# Antibody recognition of DNA polymerase sliding clamp 1

The target is DNA polymerase sliding clamp 1 (pcn1) from Pyrobaculum aerophilum.

Target sequence: MAKQVLTYIDAKEFAYIIDSISVLVEEANFLIRNDGLYLRALDVSRTAMVDLAIPKESFEEFPEVEELRFGLNFKELKKLLRRVKKGDKISMEFEEGRVRIKLIGKSVRSIVVPSIEVVGEELPTPKVVYTAMVKAASDVLATAVKDADAVADEVKFEASEEALIISASSDKGEVEVKLDKNSELVYEFDVKEPASARFSLEYLVDITSKTSKISDIVTIELATAKPIYLSFDIPAGGKISYFIAPRVE

Starting antibody Fv, numbered sequentially along each chain: VH: QVQLQQSGPGLVKPSQTLSLTCAISGDSVSSNSAAWNWIRQSPSRGLEWLGRTYYRSKWYNDYAESVKSRITINPDTSKNQFSLQLNSVTPEDTAVYYCARDEGSQRSMEDYFGTGAFDIWGQGTMVTVSS VL: DIQMTQSPSSLSASVGDRVTITCRTSQSISSYLNWYQQKPGKAPKLLIYAASSLQSGVPSRFSGSGSGTDFTLTISSLQPEDFATYYCQQSYTFGQGTKVEIK

The two are predicted to dock like this:
Amino acid sequence: MAKQVLTYIDAKEFAYIIDSISVLVEEANFLIRNDGLYLRALDVSRTAMVDLAIPKESFEEFPEVEELRFGLNFKELKKLLRRVKKGDKISMEFEEGRVRIKLIGKSVRSIVVPSIEVVGEELPTPKVVYTAMVKAASDVLATAVKDADAVADEVKFEASEEALIISASSDKGEVEVKLDKNSELVYEFDVKEPASARFSLEYLVDITSKTSKISDIVTIELATAKPIYLSFDIPAGGKISYFIAPRVE
Amino acid sequence: QVQLQQSGPGLVKPSQTLSLTCAISGDSVSSNSAAWNWIRQSPSRGLEWLGRTYYRSKWYNDYAESVKSRITINPDTSKNQFSLQLNSVTPEDTAVYYCARDEGSQRSMEDYFGTGAFDIWGQGTMVTVSS
Amino acid sequence: DIQMTQSPSSLSASVGDRVTITCRTSQSISSYLNWYQQKPGKAPKLLIYAASSLQSGVPSRFSGSGSGTDFTLTISSLQPEDFATYYCQQSYTFGQGTKVEIK
């Protein structure tokens, strides 16, 4: 019986990826295919979706399988990952009904956690045609969203041919952040058609805060009254991304 | 095989409350992939969506602006039903009332996986508002 | 607020005719539009969802097309049971209907 093991060189980066996923869900299924590791999950209110794709080339070891599905509870996994040190690798060995997790550094530390059954259908890719794309410094988005959260429960994104405007307003005040297309913090700016939509701030602060530890760059895609798409490239390869449903007018 | 069966009175006096019930078989009113709607039809207004109730970790209601101040839609999980209450009715509320299921929600990513189509309808209830 | 306008409001046709009904929306907010058939005294019946997908149990002579703000329902060869009123719908708004009558 061939061992089913994956090994990721940067355990700290893997810990940040788990933290980022856990903003939306407490448990989810991972899917291993012959070409990579995948995860797609909705939050409990079904207003936000996280999408993870890491190609097999990003792993030091990767199983030769057609398909392997396993569910994990992130609360317990995060407790282990708080012990990760810089330079550690993380290895996962899949056994019947459980996963052996090793942190490989100066010493090898291992625990065994249950593989749980997470009920859910495979989620399709949202059917959205985006008309605006902005690639910018991820900490600028995180700051803008945090500023918006200080005054309101929702934030407005407006993309024009000249700028991306992120704004919020309430009885407490108003915030506006303008990312001019020529700003040194904007790396790409492609607006085929202006776009405007409003989004709940429920997850945005935590998403942008957690993912800024993975990537210095965020890709933002918008279309009027459609889900916002936020994507973050993983340094070792792959992508973690989010869709958030717009607020209804 | 999902079916919707409507019940309620067909005659209501002006200023009173219109009350209808829709019983669900073959699905659950608390289904996390469905929403439960009331739609009415009259010669002057055509098909008019009134509102819906649905469960996504908690209960939500959405109501049409034209009736928002007068309408209440409630689920009843123990009976697997949902109801319509429309207060202070006038003769202009005379219509055939339908309950209908749709898959998806305006507040959900699921709206972007699917279509928002009303795939299952109740049989309809003619309600006349008259003295 | 979406405004939906169907064309024509009514038409007369013979069995075997090709029938085309259009629906125009005031805004392009979804690529998906749904079509319903309604016969007198009956609830509407879903025919086409997501602009072009045929609902289970609906004959293949019905088809839908379009995107943006312009959508079309086509009946390739009208049958006696197809004399009805047809409605388009997007979000929670319905068109005013197109009545198809026997000539």

All structures and binding outcomes here are computed predictions, not measurements.

## 1. VH R107A + T115P

VH R107A + T115P scores as poorly as the starting design, which remains the parent. The mutations remove a positive charge from CDR-H3 and restrict its backbone, but neither antibody is placed reliably on the target, so their contacts cannot be compared.

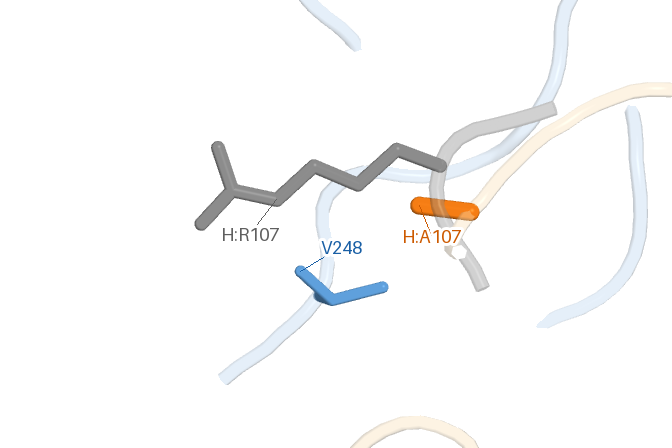
VH R107A near target V248, with the old side chain in gray, the new one in orange and the target in blue. Throughout, dashed lines are the polar contacts of just the one model drawn; the text goes by what most predictions agree on, which may be fewer bonds.

## 2. VH R107A + VL A50Y

VH R107A + VL A50Y comes out slightly ahead in the prediction and becomes the parent. A defined complex emerges, with VH A107 grazing target R46, T47, A245, P246 and V248. Alanine may avoid the crowding and repulsion that arginine would meet beside target R46. That was not enough in candidate 1, however, and VL Y50 in CDR-L2 has no consistent target contact, so neither mutation can take sole credit.

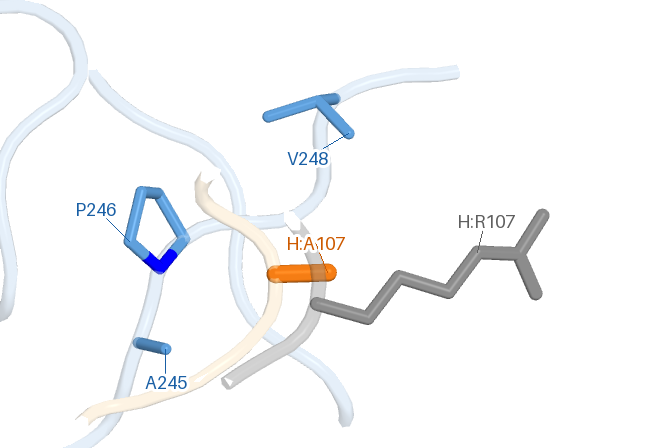
VH R107A beside target A245, P246 and V248.

## 3. VH N61D + VL Y50A

VH N61D + VL Y50A is predicted to impair binding and is dropped. Neither VH N61, in CDR-H2, nor VL Y50 steadily touches the target in the parent, yet the candidate's placement becomes uncertain. The contacts do not explain the loss.

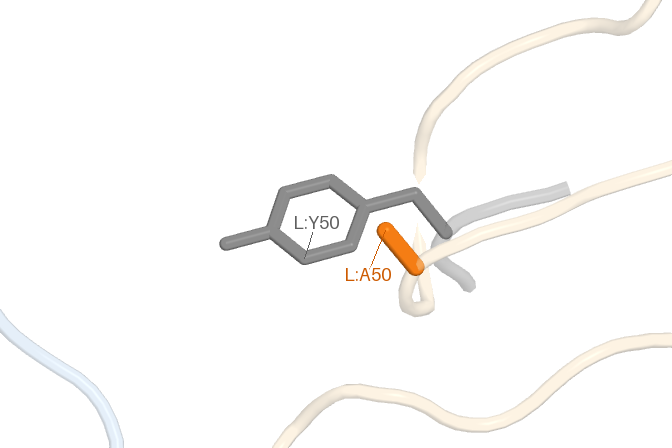
VL Y50A, with no target residue close enough to draw.

## 4. VL S28R + Y50A

VL S28R + Y50A scores about level with the parent, which stays. In the parent, VL S28 of CDR-L1 hydrogen-bonds to the backbone of target E122. Arginine could in principle pair with that glutamate's side chain, but the modelled complex is too uncertain to support this.

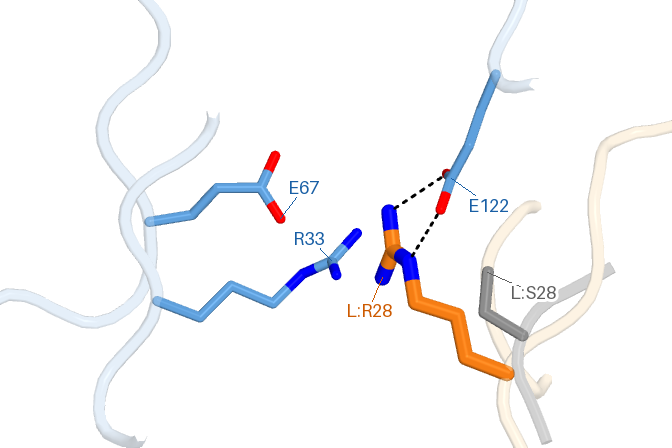
VL S28R with target R33, E67 and E122, the old binder laid onto the new pose.

## 5. VH F113Y + VL Y50A

With VH F113Y + VL Y50A, the candidate is predicted to bind worse and is set aside. The parent's VH F113, in CDR-H3, rests against target L42, M49, L123, P124 and P126, whereas the candidate has no dependable binding mode. A tyrosine hydroxyl may be costly to bury in so nonpolar a patch, although the VL mutation could also contribute.

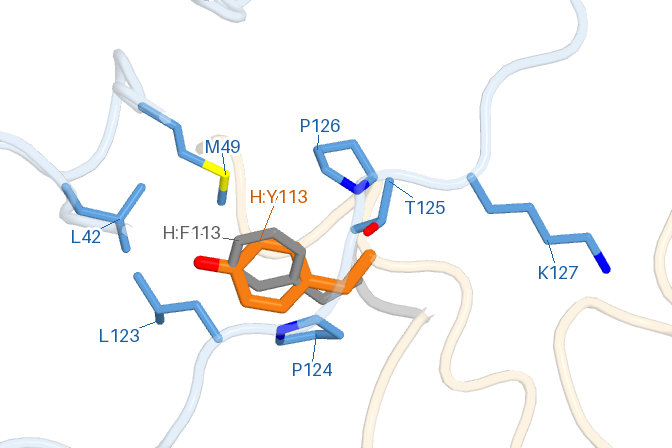
VH F113Y among target L42, M49, L123, P124 and P126.

## 6. VH T115R + VL Y50A

VH T115R + VL Y50A scores slightly below the parent and is not kept. Neither replaced residue has a lasting partner on the target, and the new complex is poorly defined, leaving the small decline unexplained.

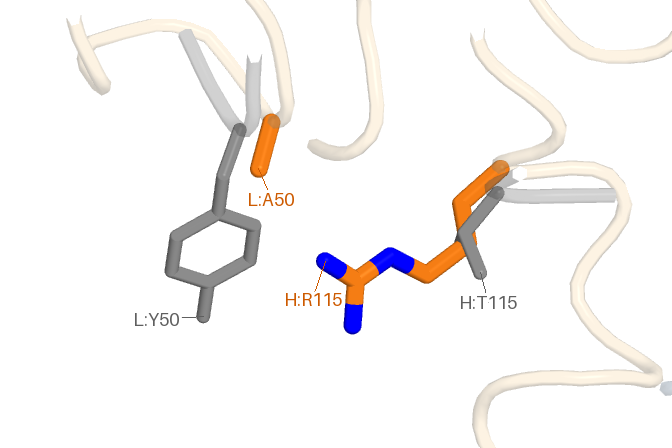
VH T115R + VL Y50A, with no target residue near enough to show.

## 7. VH M109I + T115P + VL Y50A

VH M109I + T115P + VL Y50A is predicted to improve binding. The new parent carries VH R107A + M109I + T115P, with VL back at its starting sequence.

VH M109 sits in a largely hydrophobic pocket of target L42, T47, A48, P126, P227, F243, I244 and A245, and its backbone hydrogen-bonds to that of target R46. Isoleucine keeps this bond and most of the packing, trading target P126 for M49. VH P115 and VL A50 make no steady target contact. Elsewhere, VH Y112 gains packing against target P126 and K226, and VL Y92 against target K127. VH Y60 loses its packing with target T224, and VL S91 its hydrogen bond to target K127.

This candidate differs from candidate 1 only by VH M109I. Isoleucine therefore appears helpful alongside VH P115, perhaps because its branched, less flexible side chain seats this version of the loop better.

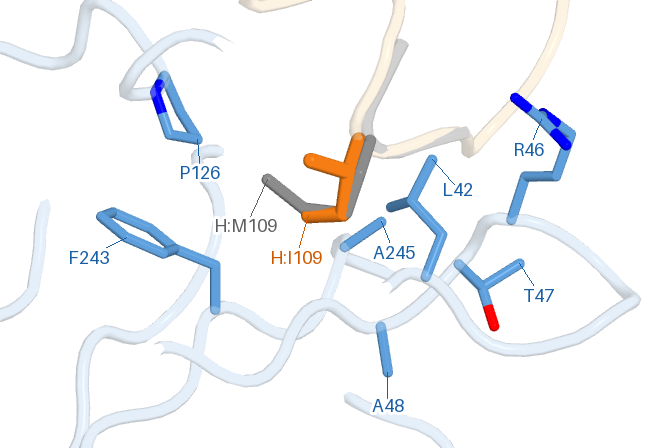
VH M109I among target L42, R46, T47, A48, P126, F243 and A245.

## 8. VH I109M + P115T + VL A50K

VH I109M + P115T + VL A50K comes out behind in the prediction, so the parent stands. VH I109 fills the target pocket in the parent, but the candidate cannot be placed with confidence. The effect of the VH reversions cannot be separated from that of the new charge in CDR-L2.

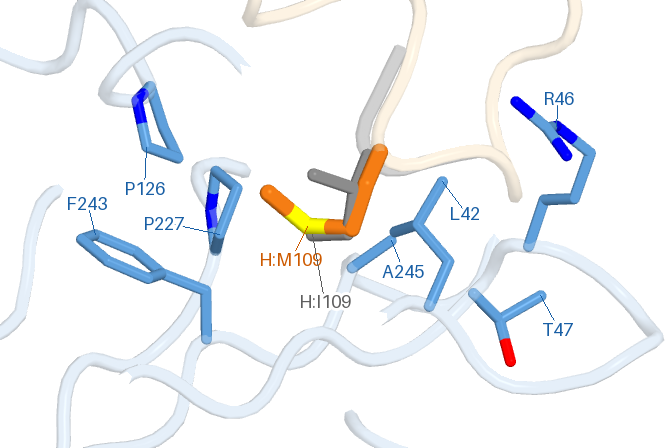
VH I109M with target L42, R46, T47, P227 and F243.

## 9. VH I109M + P115T + VL S91Y

The candidate with VH I109M + P115T + VL S91Y scores below the parent and is discarded. VL S91, in CDR-L3, has no regular target contact in this parent, and no trustworthy complex shows where tyrosine would go. Its bulk, the VH reversions or both may be responsible.

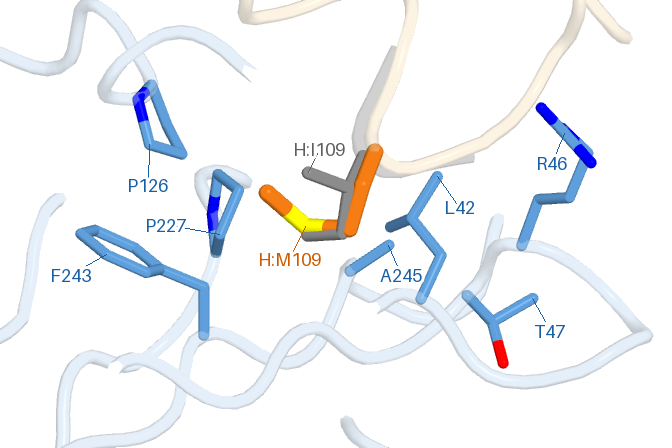
VH I109M near target L42, P126, P227, F243 and A245.

## 10. VH I109M + P115S + G116P

VH I109M + P115S + G116P is predicted to bind worse, leaving the parent in place. VH positions 115 and 116 do not steadily engage the target in the parent, and the candidate's orientation is unresolved. Replacing flexible glycine with proline may distort CDR-H3, but that mutation is not tested alone.

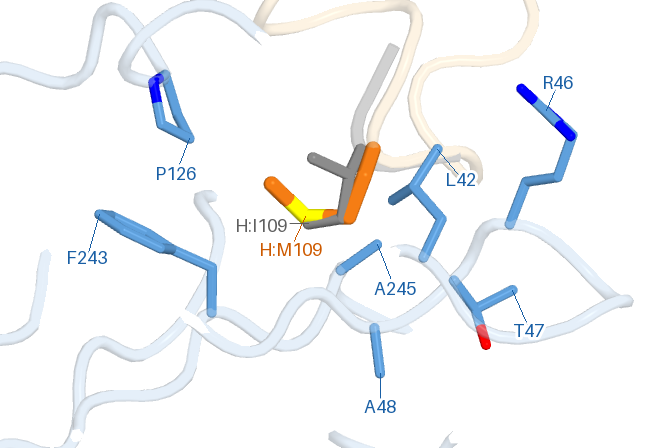
VH I109M beside target L42, T47, A48 and F243.

## 11. VH I109M + P115T + G116Y

VH I109M + P115T + G116Y scores above the parent and replaces it, so only VH R107A + G116Y now differ from the start.

VH M109 regains target P126, gives up target M49 and keeps the backbone bond to target R46. VH F113 gains packing against target L42, and VL S91 recovers its hydrogen bond to target K127. Lost are the hydrogen bond from VH S108 to the target R46 backbone, and the packing of VH Y112 and VL Y92 against target K226 and K127, respectively.

The same reversions accompany losses in candidates 8 and 9, which points toward VH Y116. Like VH T115, however, it has no persistent target contact. Its effect may be indirect, perhaps through the shape of CDR-H3.

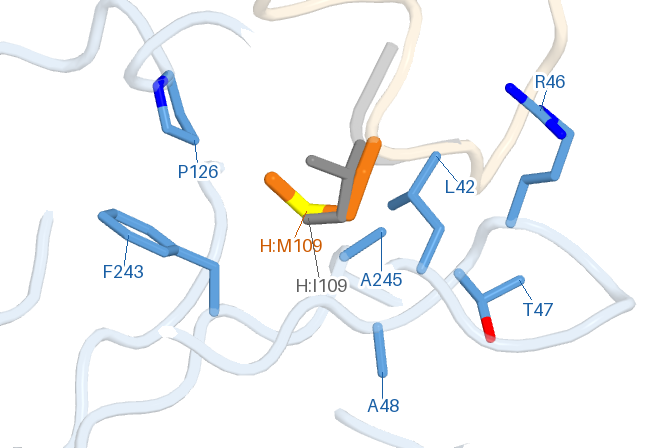
VH I109M with target L42, R46, A48, P126 and A245.

## 12. VH Y116G + VL S31R

VH Y116G + VL S31R comes out far behind in the prediction and is rejected. Neither VH Y116 nor VL S31, in CDR-L1, holds a target contact in the parent, yet the complex loses its definition. This fits an indirect role for the tyrosine, though the arginine may also do harm.

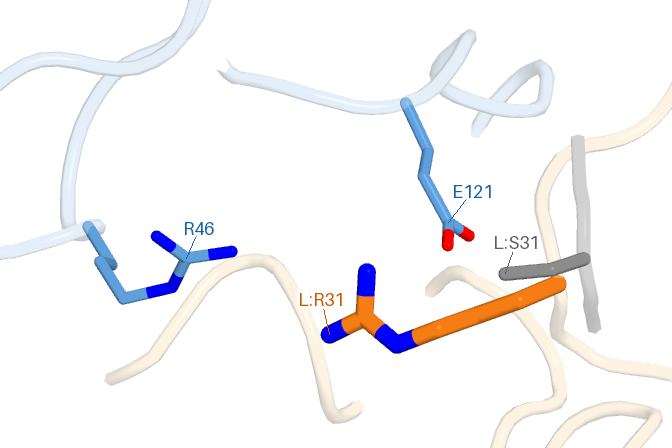
VL S31R with target R46 and E121, the old binder laid onto the new pose.

## 13. VH Y112F + Y116G

With VH Y112F + Y116G, predicted binding is far worse, and the parent is retained. The parent's VH Y112 lies against target P126, V128 and P227 and forms a backbone-to-backbone hydrogen bond with target K127. Phenylalanine could in principle preserve these interactions, but the candidate finds no reliable placement. Removal of VH Y116, shared with candidate 12, is a plausible cause, so the value of the VH Y112 hydroxyl remains open.

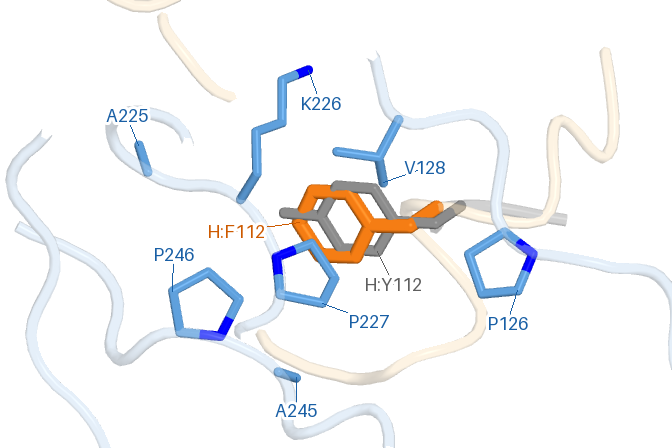
VH Y112F among target P126, V128, K226 and P227.

## 14. VH Y116D

VH Y116D is predicted to impair binding greatly and is not adopted. This single mutation leaves the complex uncertain, showing that the position matters to the prediction even without a steady target contact. Small, charged aspartate may fail to support the loop as an aromatic ring could.

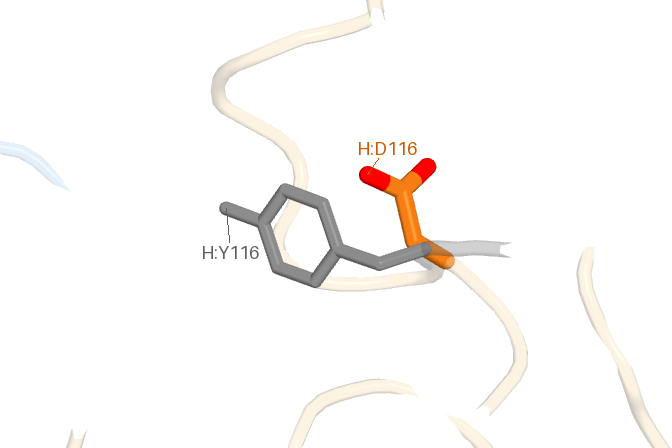
VH Y116D, with no target residue within drawing range.

## The final design and what the target favors

Candidate 11, carrying VH R107A + G116Y, is the best overall. It scores far above the start, and its interface is predicted with moderate confidence.

Final sequence: VH: QVQLQQSGPGLVKPSQTLSLTCAISGDSVSSNSAAWNWIRQSPSRGLEWLGRTYYRSKWYNDYAESVKSRITINPDTSKNQFSLQLNSVTPEDTAVYYCARDEGSQASMEDYFGTYAFDIWGQGTMVTVSS VL: DIQMTQSPSSLSASVGDRVTITCRTSQSISSYLNWYQQKPGKAPKLLIYAASSLQSGVPSRFSGSGSGTDFTLTISSLQPEDFATYYCQQSYTFGQGTKVEIK

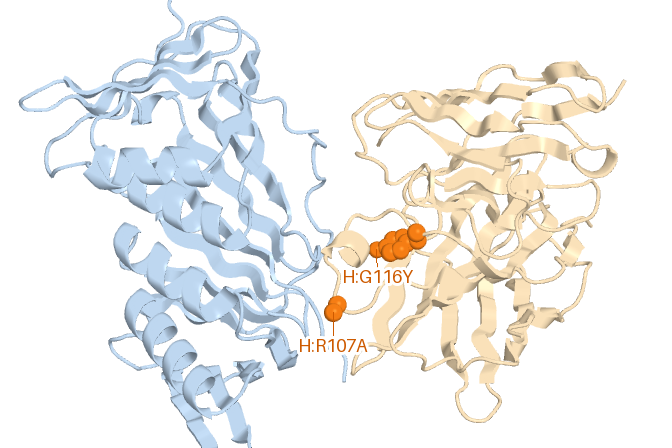
The final complex, with the target pale blue, the binder pale orange and side chains that differ from the start as orange spheres.

The predictions favor a hydrophobic core supplied by CDR-H3. VH 109 fills the pocket around target L42, P227 and F243, as methionine in the final loop or isoleucine alongside VH P115. The rings of VH Y112 and F113 both meet target P126, while the backbones of VH 109 and 112 bond to target R46 and K127, respectively.

Polar partners surround this core, though none is tested alone. VH E110 and K58 form salt bridges with target R46 and E193, respectively. Hydrogen bonds join VH Y54 to target K226, VH Y60 to the target T224 backbone, and VL S91 to target K127. At the edges, VH N32 and Q106 touch target V248, and VL S28, S30 and Y32 lie against target E122, E121 and P124.

The predictions also favor tyrosine at VH 116, apparently as indirect support, and every improved design has a small alanine at VH 107. They strongly disfavor aspartate at VH 116. On the weaker evidence of combined mutations, they also disfavor glycine or proline there, and an added hydroxyl at VH 113.